A nanobody against a Burkholderiales phage tail assembly chaperone

The binder covers a patch of strands, loops and helices on a Burkholderiales phage tail assembly chaperone, where hydrophobic side chains lie among polar and charged ones. Every structure and effect described here comes from a computed prediction of the interface, with nothing measured.

Target: MFNLTPSETFKETVKIQVKTESGSWREESFTAIFQRSDEERRQELHNKPFAEVVEEFLVGWEMKDLQRMPVEFTPDNKAAFMRLPAAVRETAITYLRTNAGAKEKN

Starting binder: EVQLVESGGGLVQPGRSLTLSCAASGFTFITYSMGWYRQAPGKQRELVAAINSGGTNYADSVKGRFTISRDNAKNSIYLQMNSLRPEDTALYYCAAGPFLSDFLYWGQGTQVTVSS

Backbone model:
């Protein structure tokens, strides 16, 4: 089946470092929900700041906090996420790696 | 500066109810996780209930009896404690943590004593 829809989404696991109360680091992961981009856009993205990539292409997530409660994908929570430089970097790197290797449409 | 101020503790008889309040300031309230911990003499501090924008979590020992709630307009969380038992006697702390972090901020605590 041939799919021409540029707005198709896909899921990937992202691993990020989270700083604990004691000042040590813990690795956490979440499932990012990304919006696909077409080939022309993909070529442009390698020259864009990581924050711009995440702001445009991270469109959802499946994430739990350290208290095992769900973290809703809301504008406020996304803004808080965008203030975490390591999270933004790892999310953007994951998108760029997997979007470039995303399954082709027939 | 982040501040957490608990209130509502007191001496109550077994089977009665009590509501704790925690007023918060100094952070973006909606994006923080918040919760109630308690510590009885000679015991380790334990989580009672936690809340964020997406849900709640309860210790097994209080499920069905305690309810945590959040009022974003008042920057406050509450703990409704029903069917209180002597083993609920403890110093109750309000706690808060930034987005995706451990609880970093703690109130001074409010005492709940359940006895005849």
């Amino acid at each position: 089946m041939f799919n021409l829809t540029p707005s198709e989404t896909f899921k990937e696991t992202v691993k990020i470092q989270v700083k604990t109360e004691s000042g040590s680091w813990r690795e956490e992961s979440f499932t990012a929900i990304f919006q696909r981009s077409d080939e022309e856009r993909r070529q442009e993205l390698h020259n864009k700041p990581f924050a711009e990539v995440v702001e445009e292409f991270l469109v959802g997530w499946e994430m739990k906090d350290l208290q095992r409660m769900p973290v809703e994908f809301t504008p406020d929570n996304k803004a808080a996420f965008m203030r975490l430089p390591a999270a933004v970097r790892e999310t953007a790197i994951t998108y760029l790696r997997t979007n470039a290797g995303a399954k082709e449409k027939n | 500066e982040v501040q957490l101020v608990e209130s509502g503790g007191g001496l109550v008889q077994p089977g009665r109810s009590l509501t704790l309040s925690c007023a918060a300031s100094g952070f973006t309230f909606i994006t923080y996780s918040m919760g109630w911990y308690r510590q009885a003499p000679g015991k380790q501090r334990e989580l009672v209930a936690a809340i964020n924008s997406g849900g709640t979590n309860y210790a097994d020992s209080v499920k069905g009896r305690f309810t945590i709630s959040r009022d974003n307009a008042k920057n406050s969380i509450y703990l409704q404690m029903n069917s209180l038992r002597p083993e609920d006697t403890a110093l109750y702390y309000c706690a808060a943590g930034p987005f995706l972090s451990d609880f970093l901020y703690w109130g001074q605590g409010t005492q709940v004593t359940v006895s005849s």

Numbering runs sequentially along each chain, with no antibody scheme. Swaps are always in the binder, and each design is built on and compared with the best design so far.

Problem: Does p.Ile51Val/p.Leu100Met weaken or strengthen association with the target?

Solution: It is predicted to weaken it. Leu100 in CDR3 rests against target Met63 and Asp65, while Ile51 in CDR2 only grazes target Met69. The variant cannot be placed reliably, so its contacts offer no explanation.

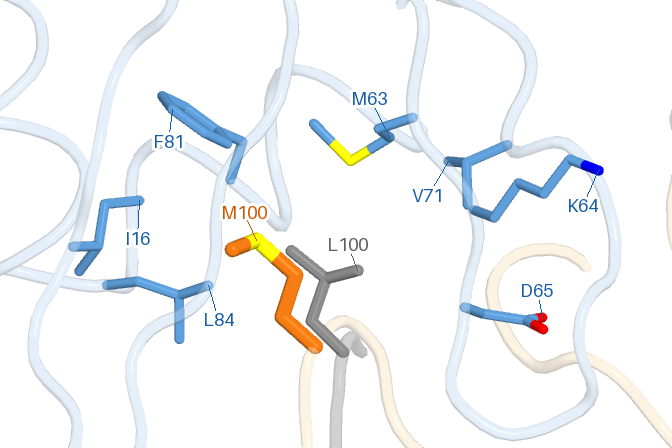
Swap p.Leu100Met, old side chain gray and new orange, with target residues including Met63, Asp65 and Phe81 in blue. Here and below, any dashes link polar atoms that lie close in one sampled model; the text follows the consensus of the predictions, so the two can differ.

Problem: How does p.Gly97Gln/p.Pro98Leu bind compared with the best design so far?

Solution: More tightly, by prediction, and both swaps carry forward. Neither CDR3 position had a steady contact; now Gln97 meets target Leu66 and Leu98 meets target Leu84. Binder Ser33 and Tyr37 gain hydrogen bonds to target Gln67, although binder Ser53 loses one to target Asn77. Covering the two target leucines plausibly helps, but the swaps cannot be credited separately.

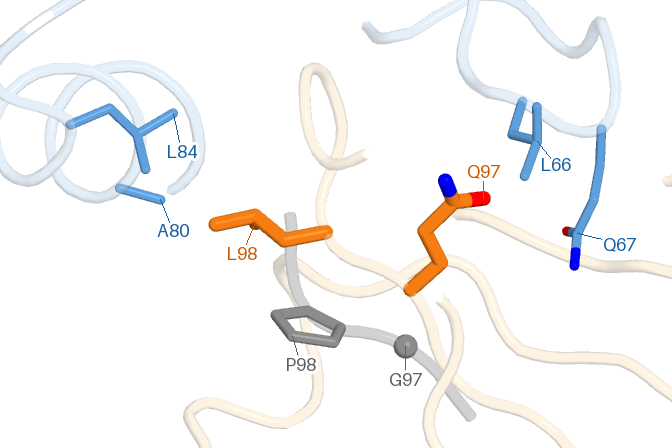
Swaps p.Gly97Gln/p.Pro98Leu with target Leu66, Gln67, Ala80 and Leu84.

Problem: Say we engineer in p.Thr31Met/p.Gly55Ile. Gain, loss, or no real change in binding?

Solution: A large predicted loss. Thr31 in CDR1 sits against target Asp76 and Ala80, and Gly55 in CDR2 skims target Met69. Larger residues may crowd these spots, though no dependable structure shows it.

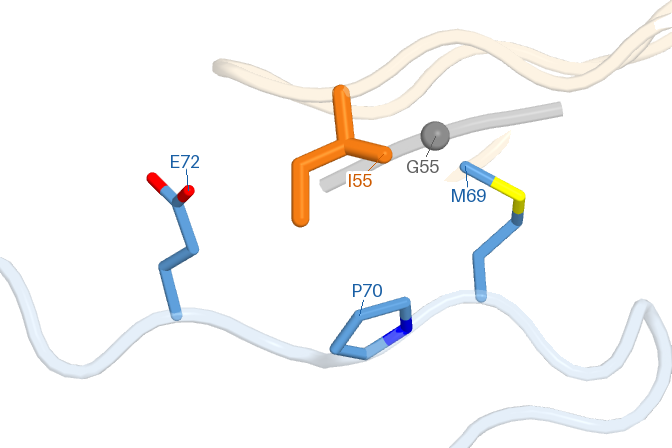
Swap p.Gly55Ile with target Met69, Pro70 and Glu72.

Problem: Would p.Ser33Ala/p.Phe103Gly compromise the binder's hold?

Solution: Unlikely; the predicted hold stays about the same, and the swaps are dropped. Alanine gives up the CDR1 serine's hydrogen bonds to target Asp65 and Gln67, and glycine gives up CDR3 packing against target Glu21. These contacts appear dispensable here.

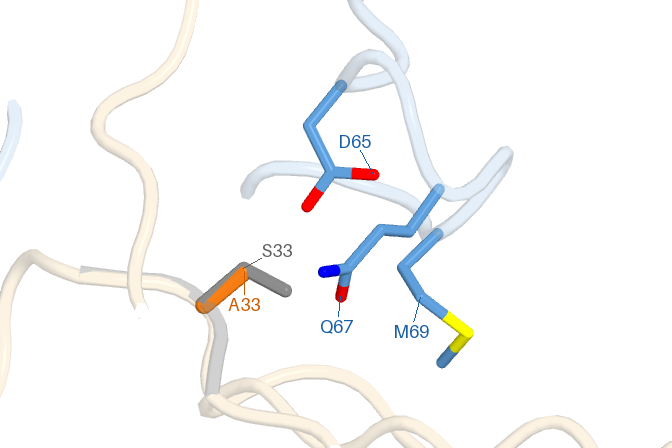
Swap p.Ser33Ala with target Asp65, Gln67 and Met69.

Problem: How would binding shift with p.Ser33Thr/p.Asp102Tyr?

Solution: It is expected to strengthen, and both swaps stay. Asp102 in CDR3 forms a salt bridge with target Arg26 but lies near the target's negative Glu28. Tyrosine instead hydrogen-bonds to that glutamate and spreads over target Val18, Thr20, Arg26 and Leu66. Binder Thr33 keeps the bond to target Asp65 and adds packing there. Less repulsion and broader contact may outweigh the lost salt bridge.

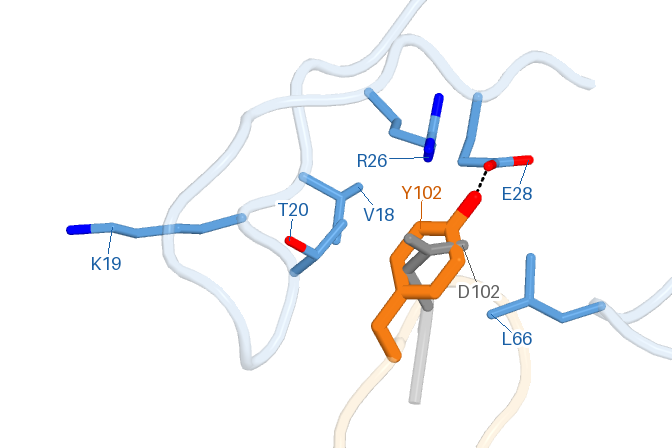
Swap p.Asp102Tyr with target Val18, Thr20, Arg26, Glu28 and Leu66.

Problem: Does p.Ile30Arg/p.Leu100Gln weaken or strengthen the association?

Solution: It weakens it greatly in the prediction. Ile30 in CDR1 touches target Asp76, and binder Leu100 now nestles among target Met63, Phe81 and Leu84. Polar glutamine may suit that greasy patch poorly, but the variant has no trustworthy placement and arginine could also contribute.

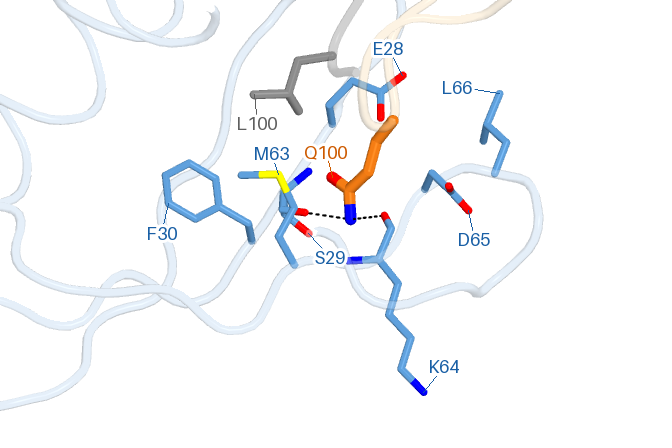
Swap p.Leu100Gln with target Phe30, Met63, Asp65 and Leu66.

Problem: How does p.Ile51Met/p.Ser101Leu bind compared with the best design so far?

Solution: About equally, as modelled, so neither is kept. Position 51 still just brushes target Met69. In CDR3, Ser101 hardly reaches target Val18 and Leu66, whereas leucine leans on target Leu84, without evident net benefit.

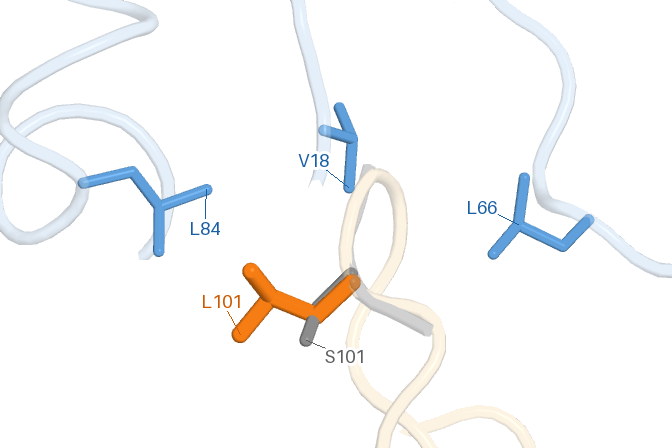
Swap p.Ser101Leu with target Val18, Leu66 and Leu84.

Problem: Say we introduce p.Asn52Thr/p.Ser53Thr. Gain, loss, or no real change?

Solution: A predicted loss. Asn52 in CDR2 hydrogen-bonds to target Asp65 and the backbone of target Pro70; threonine retains only the packing against target Met69. Binder position 53 loses a faint touch on target Glu72. Threonine probably lacks the reach of the asparagine amide.

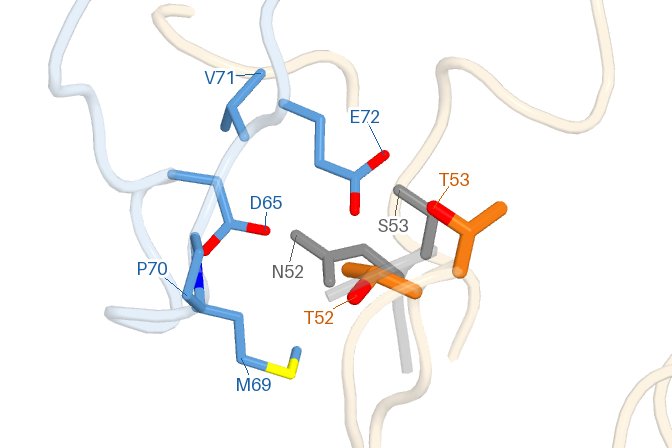
Swaps p.Asn52Thr/p.Ser53Thr with target Asp65, Met69, Pro70 and Glu72.

Problem: Would p.Thr31Ile/p.Phe103Tyr compromise the hold?

Solution: Yes, the computed hold loosens. Binder Thr31 contacts Asp76, Asn77 and Ala80 on a target helix, while isoleucine keeps only the first. Either ring at binder position 103 meets target Glu21, so a poorer fit against the helix is a plausible cause.

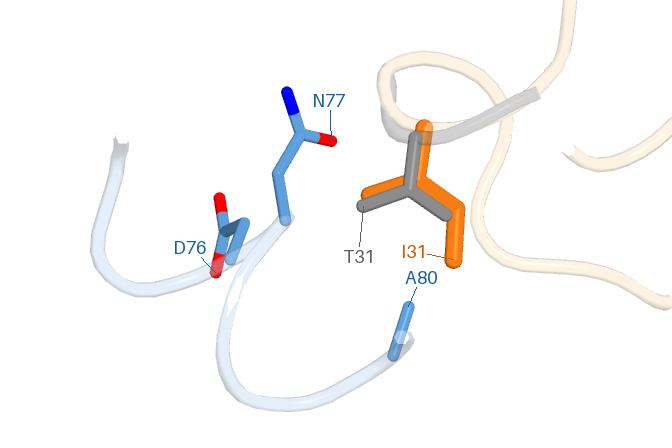
Swap p.Thr31Ile with target Asp76, Asn77 and Ala80.

Problem: How would binding shift with p.Thr31Phe/p.Ala50Trp?

Solution: It is predicted to weaken sharply. Phe31 leaves target Asp76 and Asn77 to lie on target Ala79, Ala80 and Arg83. In CDR2, Trp50 keeps alanine's contact with target Gln67, adds target Met69 and hydrogen-bonds to target Asp65, which binder Thr33 releases. The bulky rings seem to displace existing contacts.

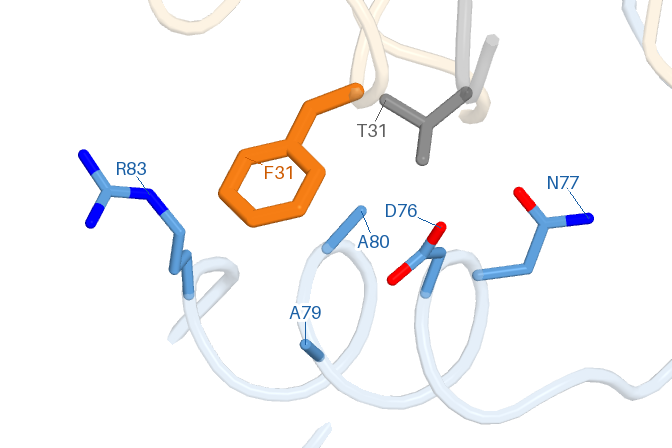
Swap p.Thr31Phe with target Asp76, Asn77, Ala79, Ala80 and Arg83.

Problem: Does p.Ile51Trp/p.Thr56Phe weaken or strengthen the association?

Solution: It weakens the modelled association. Both CDR2 positions merely graze target Met69 before and after, and binder Phe103 loses touch with target Glu21. The local contacts do not explain the decline.

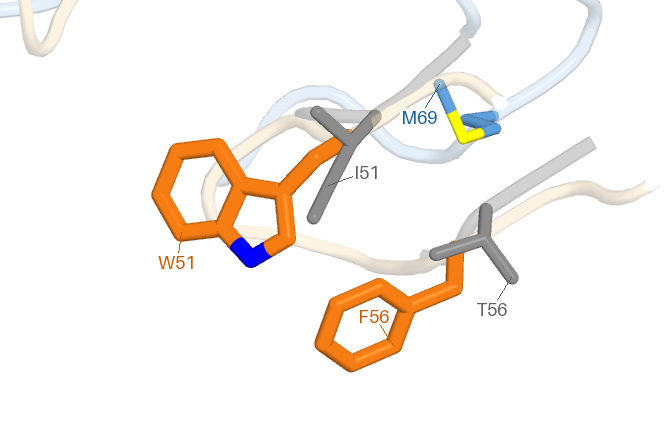
Swaps p.Ile51Trp/p.Thr56Phe with target Met69.

Problem: How does p.Thr31Val/p.Ser101Val bind compared with the best design so far?

Solution: More tightly, by prediction, and both swaps are kept. Val31, close to threonine in shape, preserves contact with target Asp76, Asn77 and Ala80. Val101 adds hydrophobic packing against target Leu84. Leucine reaches the same partner in a design with no gain, so that contact alone may not explain this one.

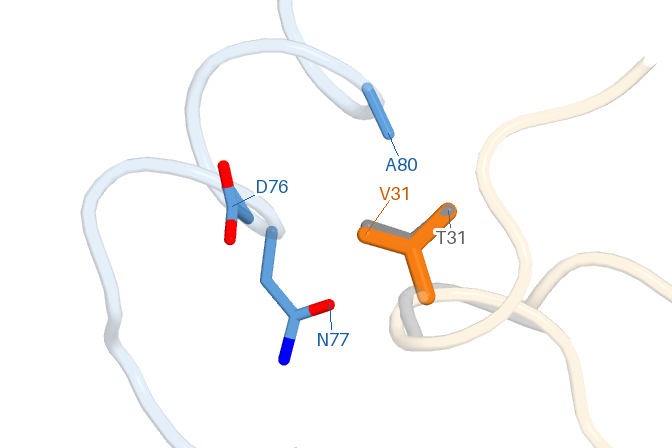
Swap p.Thr31Val with target Asp76, Asn77 and Ala80.

Problem: Say we build in p.Leu100Trp/p.Tyr102Asn. Gain, loss, or no real change?

Solution: A computed loss. Trp100 keeps target Met63 but trades target Phe81 and Leu84 for Ile16, Val18 and Glu28. Asn102 gains a backbone hydrogen bond to target Glu21 while losing target Val18, Arg26 and Glu28. Tryptophan may be too large for leucine's niche, though either swap could be responsible.

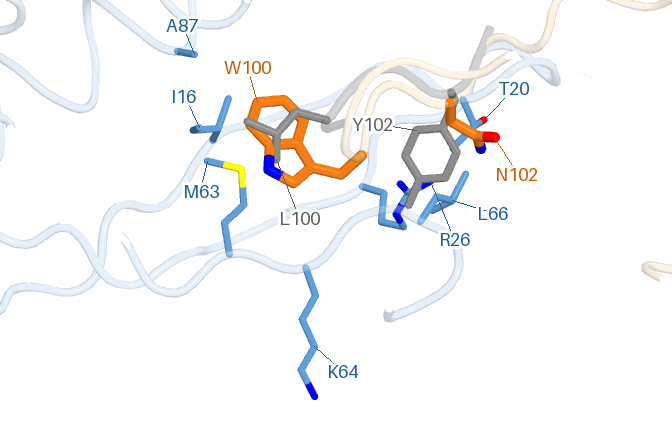
Swaps p.Leu100Trp/p.Tyr102Asn with target Ile16, Thr20, Arg26, Met63 and Leu66.

Problem: Would p.Thr33Tyr/p.Gln97Arg compromise the hold?

Solution: Yes, severely, according to the prediction. Tyr33 lies against target Gln67 and Met69 without threonine's bond to target Asp65. Arg97 still touches target Leu66, but target Gln67 loses hydrogen bonds from binder positions 97 and 37. The longer side chains apparently disrupt this polar network.

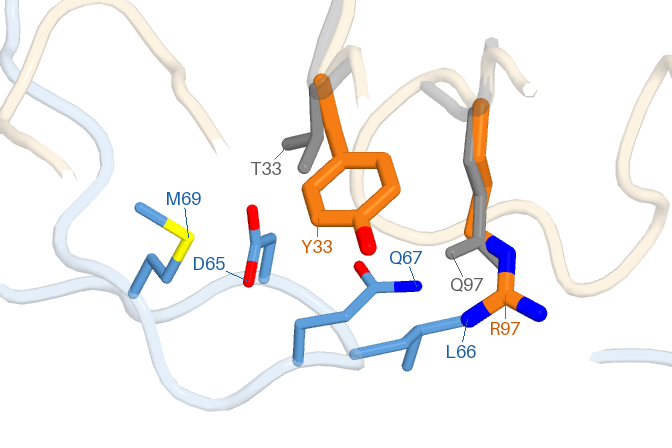
Swaps p.Thr33Tyr/p.Gln97Arg with target Asp65, Leu66, Gln67 and Met69.

Problem: How would binding shift with p.Tyr102Pro/p.Leu104Lys?

Solution: It is not expected to shift much, and the swaps are set aside. Of tyrosine's partners, Pro102 keeps only target Val18 and Thr20, suggesting that the ring is not essential. Position 104 in CDR3 retains its backbone hydrogen bond to target Glu21, which needs no particular side chain.

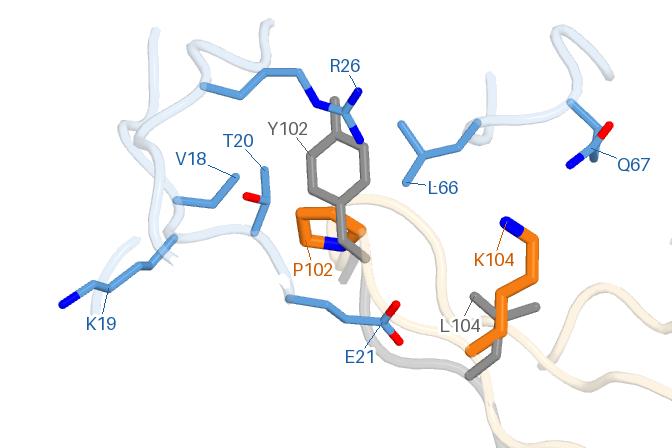
Swaps p.Tyr102Pro/p.Leu104Lys with target Val18, Thr20, Glu21 and Arg26.

Problem: Does p.Ile51Met/p.Phe99Trp weaken or strengthen the association?

Solution: It greatly weakens the predicted association. Met51 remains marginal to target Met69. In CDR3, Trp99 keeps phenylalanine's partners, target Met63, Asp65, Val71, Asn77, Ala80 and Phe81, and adds target Trp61. However, binder Leu100 loses target Phe81, and binder Gln97 loses its bond to target Gln67. The larger ring may push its neighbours out of place.

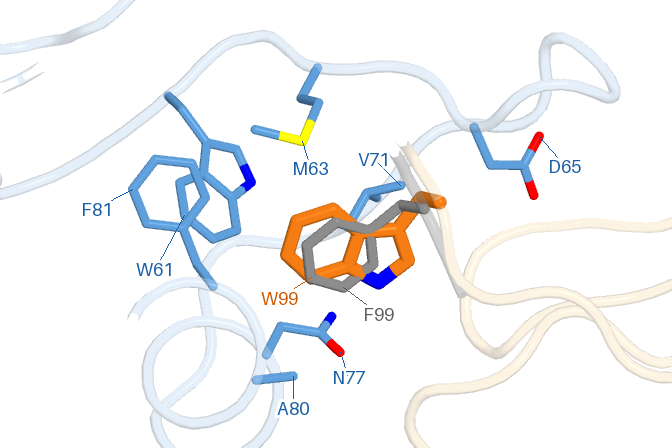
Swap p.Phe99Trp with target Trp61, Met63, Val71 and Phe81.

Problem: How does p.Ser53Asn/p.Val101Trp bind compared with the best design so far?

Solution: Far more weakly, as modelled. Asn53 loses serine's faint contact with target Glu72. Trp101 still meets target Leu84, but binder Leu100 leaves target Phe81 and Leu84, suggesting crowding within CDR3.

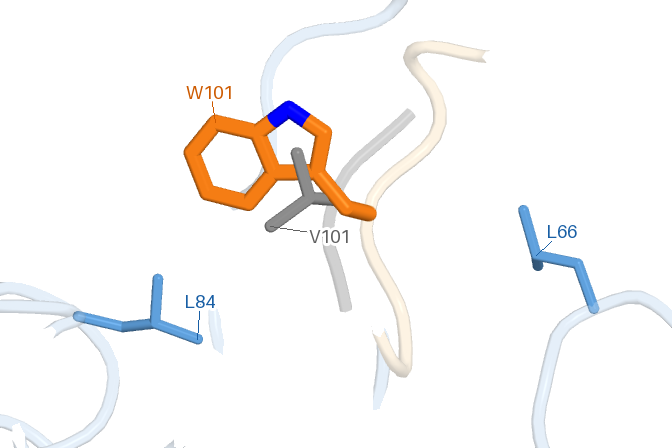
Swap p.Val101Trp with target Leu66 and Leu84.

Problem: Say we make p.Ile51Leu/p.Leu100Gly. Gain, loss, or no real change?

Solution: A large predicted loss, with no reliable bound arrangement. Binder Ile51 scarcely reaches target Met69, whereas glycine removes the side chain lying among target Met63, Phe81 and Leu84. Lost packing and a floppier loop are plausible causes.

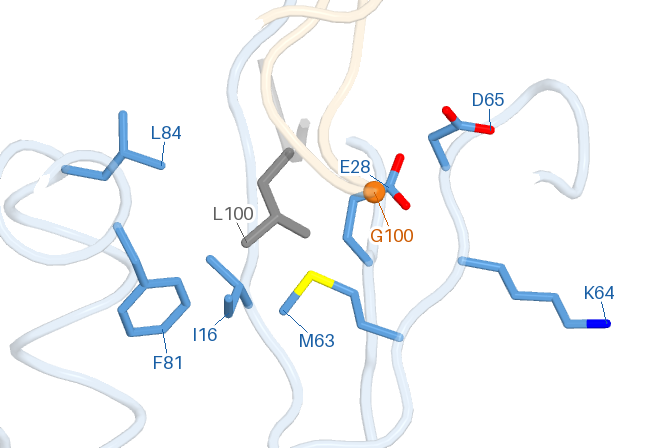
Swap p.Leu100Gly with target Met63, Phe81 and Leu84.

The best design overall carries p.Thr31Val/p.Ser33Thr/p.Gly97Gln/p.Pro98Leu/p.Ser101Val/p.Asp102Tyr. It is predicted to bind far better than the starting binder, with a confidently modelled interface.

Final binder: EVQLVESGGGLVQPGRSLTLSCAASGFTFIVYTMGWYRQAPGKQRELVAAINSGGTNYADSVKGRFTISRDNAKNSIYLQMNSLRPEDTALYYCAAQLFLVYFLYWGQGTQVTVSS

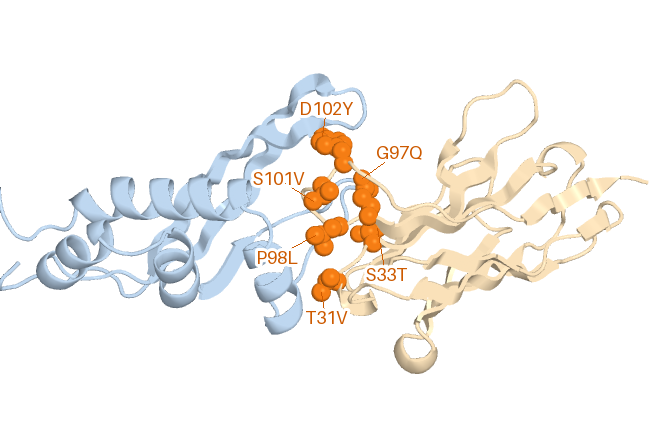
The final complex, target pale blue and binder pale orange, with side chains that differ from the start as orange spheres.

The predictions favor a hydrophobic CDR3 of carefully limited size: Phe99 and Leu100 against target Met63 and Phe81, with Leu98 and Val101 covering target Leu84. Binder Tyr102 spans the target's strands, although a design with proline there does about as well. Against the target helix, binder position 31 favors a small branched residue such as valine or threonine.

They also favor a polar network, with binder Thr33 and Asn52 bonding to target Asp65, and binder Tyr37 and Gln97 to target Gln67. Because the swaps come in pairs, individual preferences remain inferences. Within that limit, the predictions argue against replacing binder Leu100 or Asn52, enlarging position 31, placing aromatic rings at 33 or 50 or arginine at 97, and putting tryptophan anywhere from 99 to 101.